# Substitutions in a minibinder against a PadR family transcriptional regulator

The target was a PadR family transcriptional regulator from the Bacteroidota/Chlorobiota group.

Target sequence: MISKNLTAATTRPIILSILKQGSSYGYLIIKKIKEMSGGRMEFSDGMLYPVLHRLEKDGLIQSNWTVSDDTRPRKYYEITEAGKQALIEEKEQWQQVHAVLEKLWNVKPSTS

Starting binder sequence: MSKEILEILKIARKLIKRVKELGDPEGVNFAWNFYMEVLYTGEVPEEAYKAMVKEYEYFKDRDEEAKEIIEEFFKVYKRLVQ

Here is the predicted structure of the unmutated complex.
């Protein structure tokens, strides 16, 4: 299991990345994250939905209710152009963190 | 925020709790989105109301407790829009 702290720190780029691939709704987002991680990462509903709202309030995603006779009501989300730009910046930042860690992990102990 | 909106937020939290007890992921998706929209807009937009009407139709023959929670919403909503 990936820790709650690391899961929380990665929530924003994960959600934006999923929505860049196509519109989705909360239940499917939770399902995709669990499947992609092999069950090692799970988003609770209490974590997901407030973040989706904040991303929408920030203009990074947008949503629409769907109401039809054949299905239960759903709120679908899609990434905006601002969201795509934010994702580029998020990816760069994560790449920078990874590069620092990779350098540290490759440091050999001083032994002779 | 009006008294009615505060009551509606409490009702939405009741619905979230019930649909989680039922193991109903579609219901969880609906109830959370409804709650968040009302919380941050301070109102019940027409599309959110229409969505609740559809959720009622789903539950009225499937779960008495969820049905009653949604009926409580309609009672408060009627006061809000009068």
């Amino acid at each position: 299991m990936i820790s709650k702290n690391l899961t929380a720190a990665t929530t924003r780029p994960i959600i934006l990345s999923i929505l860049k691939q196509g519109s989705s709704y909360g239940y499917l987002i939770i399902k995709k994250i669990k499947e992609m991680s092999g069950g090692r990462m799970e988003f609770s509903d209490g974590m997901l939905y407030p973040v989706l709202h904040r991303l929408e309030k920030d203009g990074l995603i947008q949503s629409n209710w769907t109401v039809s006779d054949d299905t239960r009501p759903r709120k679908y989300y899609e990434i905006t152009e601002a969201g795509k730009q934010a994702l580029i910046e998020e990816k760069e930042q994560w790449q920078q963190v990874h590069a620092v860690l990779e350098k540290l992990w490759n440091v050999k102990p001083s032994t002779s | 925020m009006s008294k009615e909106i505060l009551e509606i937020l409490k009702i939405a939290r009741k619905l979230i709790k019930r649909v989680k007890e039922l193991g109903d992921p579609e219901g969880v998706n609906f109830a959370w989105n409804f709650y968040m929209e009302v919380l941050y807009t301070g109102e019940v937009p027409e599309e959110a109301y229409k969505a609740m009407v559809k959720e009622y139709e789903y539950f009225k023959d499937r779960d008495e407790e969820a049905k009653e929670i949604i009926e409580e919403f309609f009672k408060v909503y009627k006061r809000l829009v009068q």

All structures and changes in binding were computed predictions, and none was checked by experiment.

## F to R at position 34

Changing F to R at position 34, in the binder's second helix, was predicted to be neutral. Arginine lay against target W65, which phenylalanine had only grazed, but hydrogen bonds elsewhere were both gained and lost. The starting design was retained.

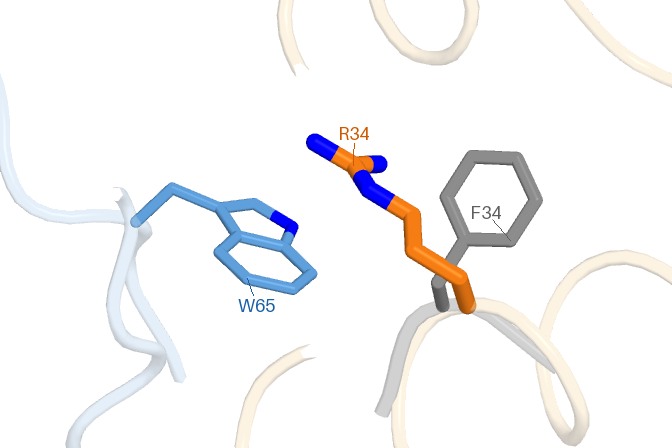
F to R at position 34 beside target W65, with the old side chain gray, the new one orange and the target blue. Only one of the repeated predictions is pictured each time, with dashes for its possible hydrogen bonds; the text counts only contacts that most of the models share.

## N to Y at position 33 and Y to T at position 40

This variant combined N to Y at position 33 with Y to T at position 40 and ranked far worse. Binder Y33 hydrogen-bonded to target K75 but gave up asparagine's contacts with target Y49 and Y77, while binder T40 added a hydrogen bond to target H53. Binder E37 lost its bonds to target W65 and K75, possibly crowded by the new ring.

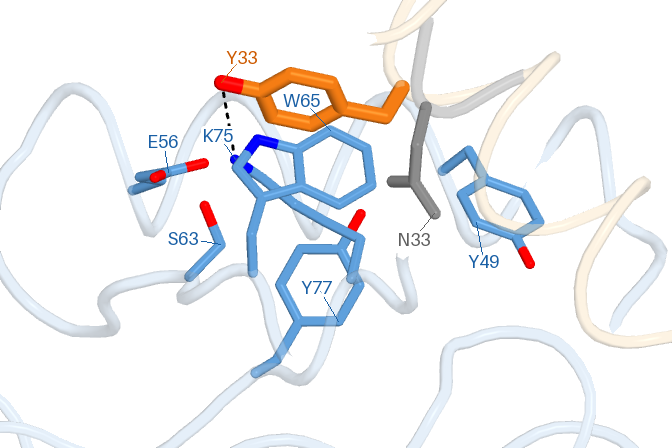
N to Y at position 33 among target Y49, W65, K75 and Y77.

## P to E at position 25 and E to M at position 55

Together, P to E at position 25 and E to M at position 55 were predicted to weaken binding. Binder E25 still met target Y27. Binder M55 rested against target R72 and P73 but, being uncharged, could not keep the salt bridge to R72. Either substitution could have been responsible.

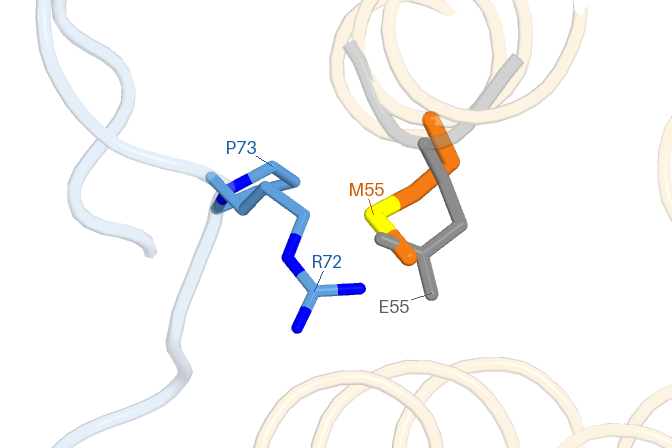
E to M at position 55 beside target R72 and P73.

## E to H at position 47 and E to R at position 55

With E to H at position 47 and E to R at position 55, the design ranked far worse. The binder could not be placed reliably, leaving no new contacts to interpret. Binder E55 had paired with target R72, so repulsion between two arginines was one plausible cause.

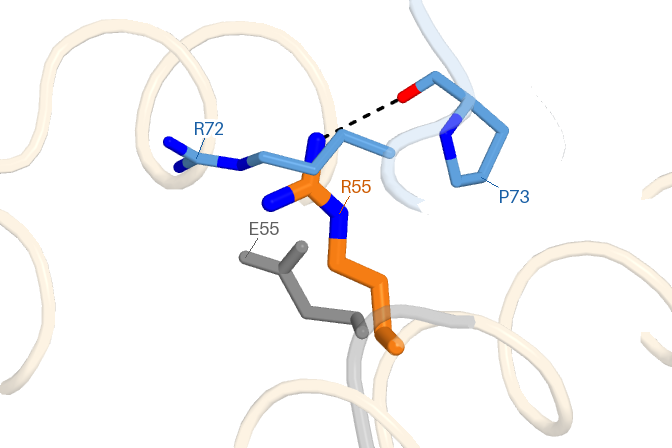
E to R at position 55 with target R72 and P73.

## E to K at position 37 and E to D at position 55

The substitutions E to K at position 37 and E to D at position 55 were predicted to impair binding severely. Reversing the charge at binder position 37 removed a salt bridge to target K75 and a hydrogen bond to target W65. The shorter binder D55 still paired with target R72 but no longer reached P73. Both losses may have contributed.

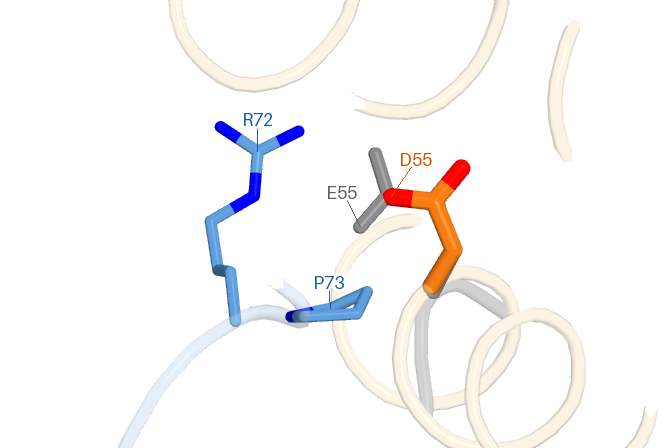
E to D at position 55 near target R72 and P73.

## K to R at position 20 and E to Q at position 47

A variant carrying K to R at position 20 and E to Q at position 47 ranked better and became the best design so far. Binder R20 kept the first helix's salt bridge to target D45, and binder Q47 stayed against target W65. Binder E26 and N29 gained contact with target Y25. Arginine's broad charged group may have suited the carboxylate, or a neutral amide the aromatic ring, but neither was tested alone.

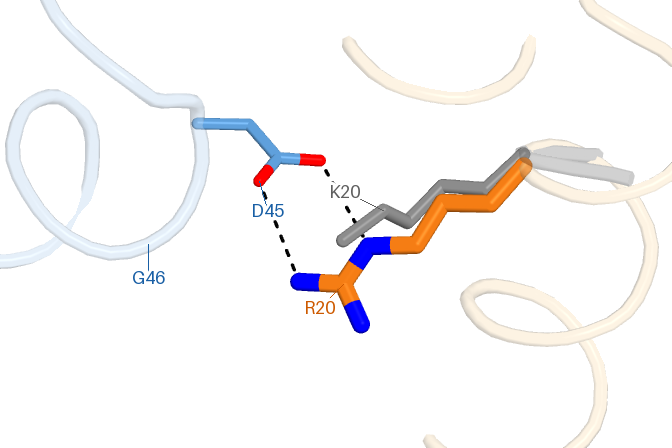
K to R at position 20 beside target D45 and G46.

## Y to T at position 40 and A to Q at position 48

After Y to T at position 40 and A to Q at position 48, the modelled interface deteriorated sharply. Binder T40 hydrogen-bonded to target H53 but lost the contact with target K57 that tyrosine made in the best design so far. Binder positions 48 and 51 both came away from target W65, suggesting that glutamine fitted poorly where alanine had allowed a close approach.

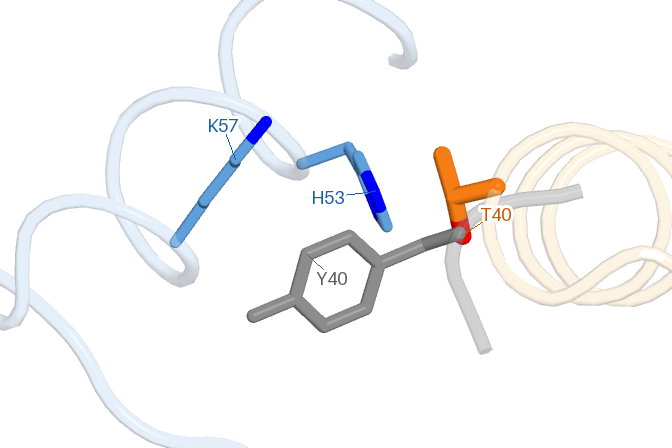
Y to T at position 40 with target H53 and K57.

## P to Q at position 25

On its own, P to Q at position 25 was predicted to be deleterious. Glutamine still touched target Y27, but binder E26 and N29 lost contact with target Y25. Proline's rigid ring may have held the start of the second helix in a useful position, consistent with the earlier variant carrying glutamate there.

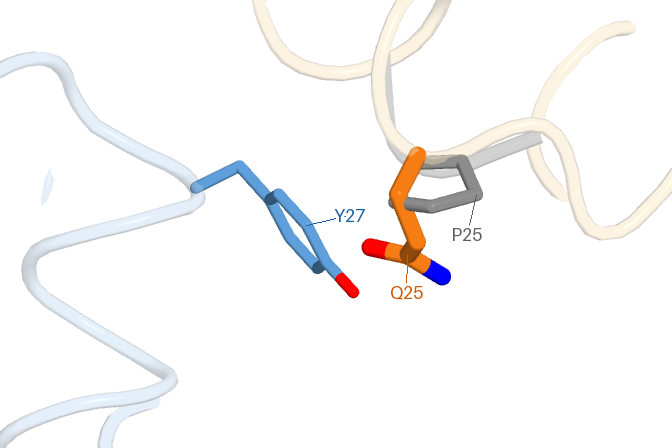
P to Q at position 25 next to target Y27.

## N to S at position 33

The single substitution N to S at position 33 was predicted to strengthen binding and was carried forward. Serine stayed against target W65 and K75 while giving up contact with Y49 and the hydrogen bond to Y77. Meanwhile, binder N29 gained packing and a backbone hydrogen bond with target Y27. The smaller side chain may have let the helix settle more favorably.

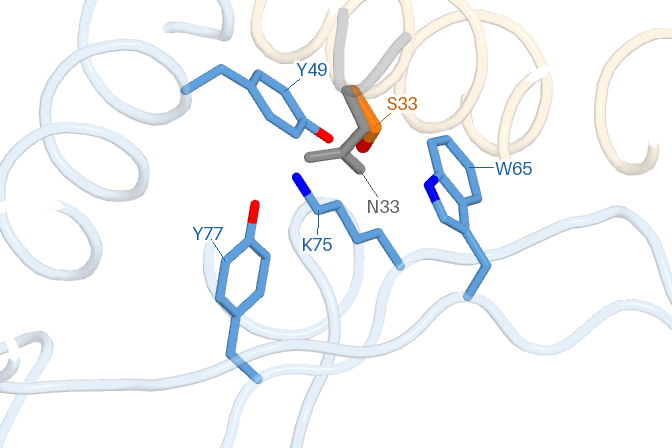
N to S at position 33 among target Y49, W65, K75 and Y77.

## N to D at position 29 and E to R at position 43

With N to D at position 29 and E to R at position 43, the modelled interface improved, and both were kept. The contacts did not explain why. Binder D29 made the same hydrogen bonds as asparagine, to target Y49 and the backbone of G26 and Y27, and binder loop position 43 had no lasting contact before or after. A carboxylate can interact favorably with backbone amides at the start of a helix, where target G26 and Y27 lay, but its effect was not isolated.

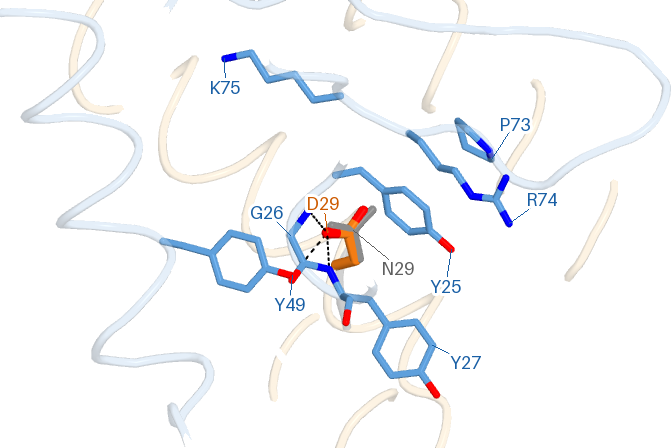
N to D at position 29 near target Y25, G26, Y27 and Y49.

## K to D at position 10 and Y to R at position 40

Pairing K to D at position 10 with Y to R at position 40 left the ranking about the same, and neither was adopted. Binder position 10 did not engage the target. Binder R40 gained a salt bridge to target E56, perhaps offset by the nearby positive charge of target K75 and by lost packing at binder W32 and M36.

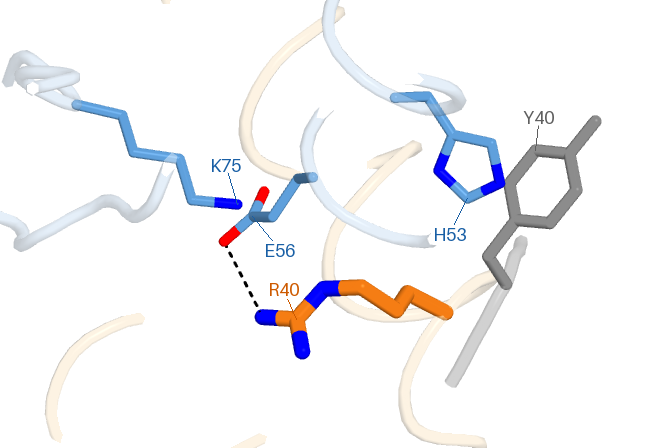
Y to R at position 40 among target H53, E56 and K75.

## D to E at position 24 and M to D at position 36

The variant with D to E at position 24 and M to D at position 36 ranked worse. Binder E24 preserved the salt bridge to target R72. Binder M36 had lain across target Y49, P50 and H53, whereas aspartate only brushed Y49 and H53. Trading a long nonpolar side chain for a short charged one on this ring-lined surface seemed the likelier cause.

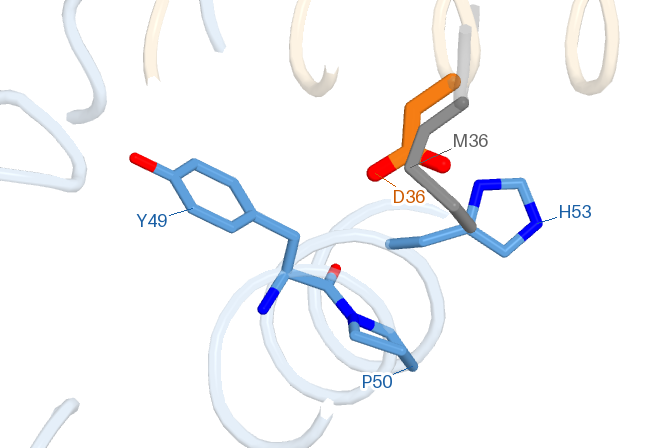
M to D at position 36 facing target Y49, P50 and H53.

## R to P at position 20 and Q to Y at position 47

Introducing R to P at position 20 and Q to Y at position 47 was predicted to impair binding. Binder Y47 maintained contact with target W65. Target D45, however, lost its salt bridge to binder position 20, its packing with V28 and its hydrogen bond from W32. Besides removing the charge, proline may have distorted the first helix.

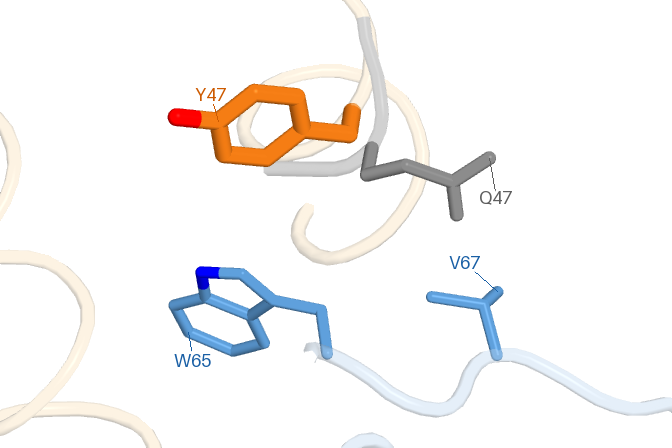
Q to Y at position 47 beside target W65 and V67.

## S to L at position 33 and K to N at position 54

Combining S to L at position 33 with K to N at position 54 was predicted to be strongly deleterious. Leucine reached target Y49, but binder E26 lost packing with target Y27 and R72, as did binder D29 with target Y25, again suggesting that bulk at position 33 was unhelpful. Binder N54 also exchanged lysine's salt bridge to target D69 and contacts with V67 and P73 for a hydrogen bond to the target S68 backbone, so the cost could have been shared.

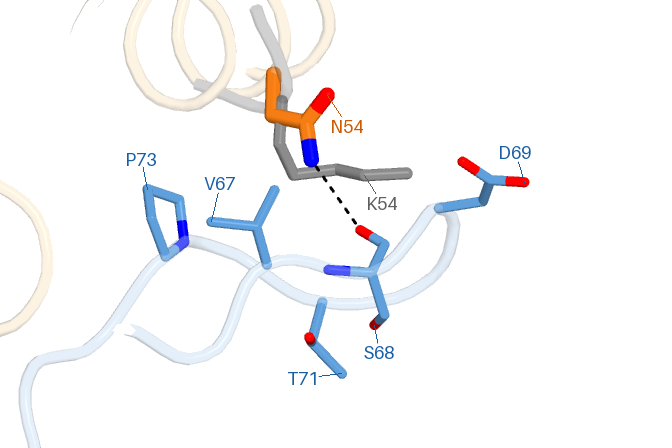
K to N at position 54 near target V67, S68, D69 and P73.

## P to S at position 45

The binder loop substitution P to S at position 45 was predicted to be neutral and was not kept. Serine made a marginal contact with target W65, while binder E37 lost its packing against that ring.

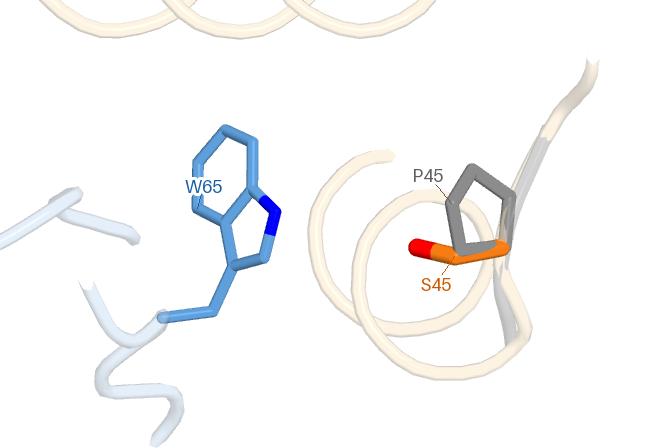
P to S at position 45 near target W65.

## Y to R at position 40 and V to A at position 76

A variant with Y to R at position 40 and V to A at position 76 ranked about level with the best design so far and was set aside. Binder R40 again paired with target E56 while lying close to target K75, so attraction and repulsion may have cancelled. Position 76, in the binder's fourth helix, made no persistent target contact in either form.

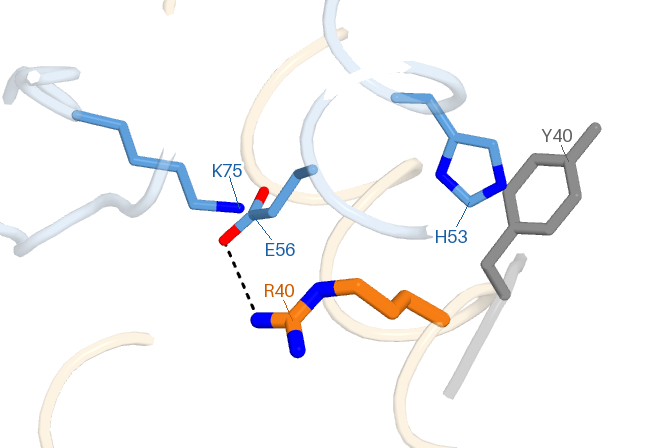
Y to R at position 40 with target H53, E56 and K75.

## Y to F at position 58 and F to L at position 59

Changing Y to F at position 58 and F to L at position 59 was predicted to be neutral, and neither was retained. Binder F58 still lay against target R72 without tyrosine's hydrogen bond, suggesting that the hydroxyl was dispensable. Binder position 59 only skimmed that arginine before and after.

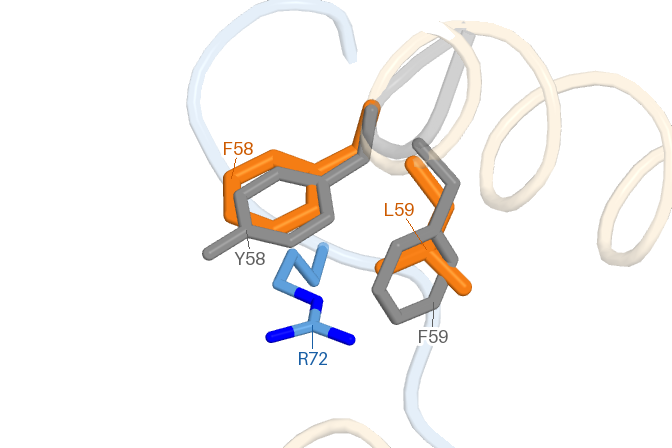
Y to F at position 58 and F to L at position 59 beside target R72.

## The final design

The best design overall carried K to R at position 20, N to D at position 29, N to S at position 33, E to R at position 43 and E to Q at position 47. It ranked far better than the start, and its interface was predicted with confidence.

Final binder sequence: MSKEILEILKIARKLIKRVRELGDPEGVDFAWSFYMEVLYTGRVPEQAYKAMVKEYEYFKDRDEEAKEIIEEFFKVYKRLVQ

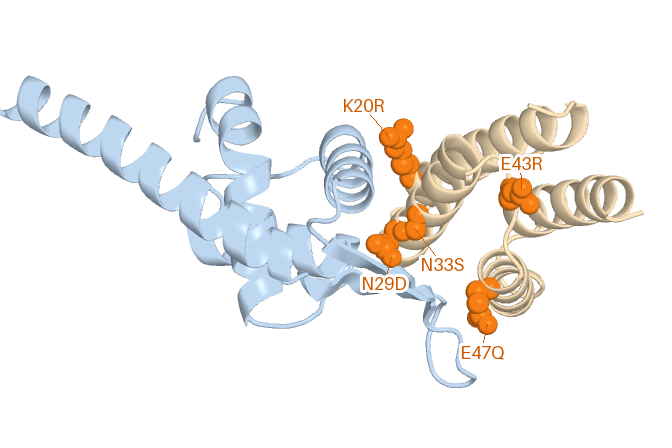
The whole final complex, with the target pale blue, the binder pale orange and side chains that differ from the start as orange spheres.

## What the predictions favored

The binder's second helix carried most of the modelled interface. The predictions favored proline at position 25 and a small serine at position 33, each supported by a single substitution. Paired substitutions gave less direct support for a hydrogen-bond acceptor such as aspartate at position 29, a long nonpolar side chain at 36 and an acid at 37 facing target K75. Binder E26, V28, F30 and W32 also made contacts but were never varied.

Around this helix, the favored designs matched the target's charges: binder R20 with target D45, binder K54 with target D69, and binder D24 and E55 with target R72. Small alanines at binder positions 48 and 51 lay against target W65, alongside binder Q47. Position 40 tolerated tyrosine or arginine, and position 58 tyrosine or phenylalanine.

The predictions argued against bulk at binder positions 33 and 48, aspartate at 36, threonine at 40, proline at 20, replacing P25, and removing or reversing the charges at 37, 54 and 55. Most of these warnings came from paired substitutions, so their individual weight remained uncertain.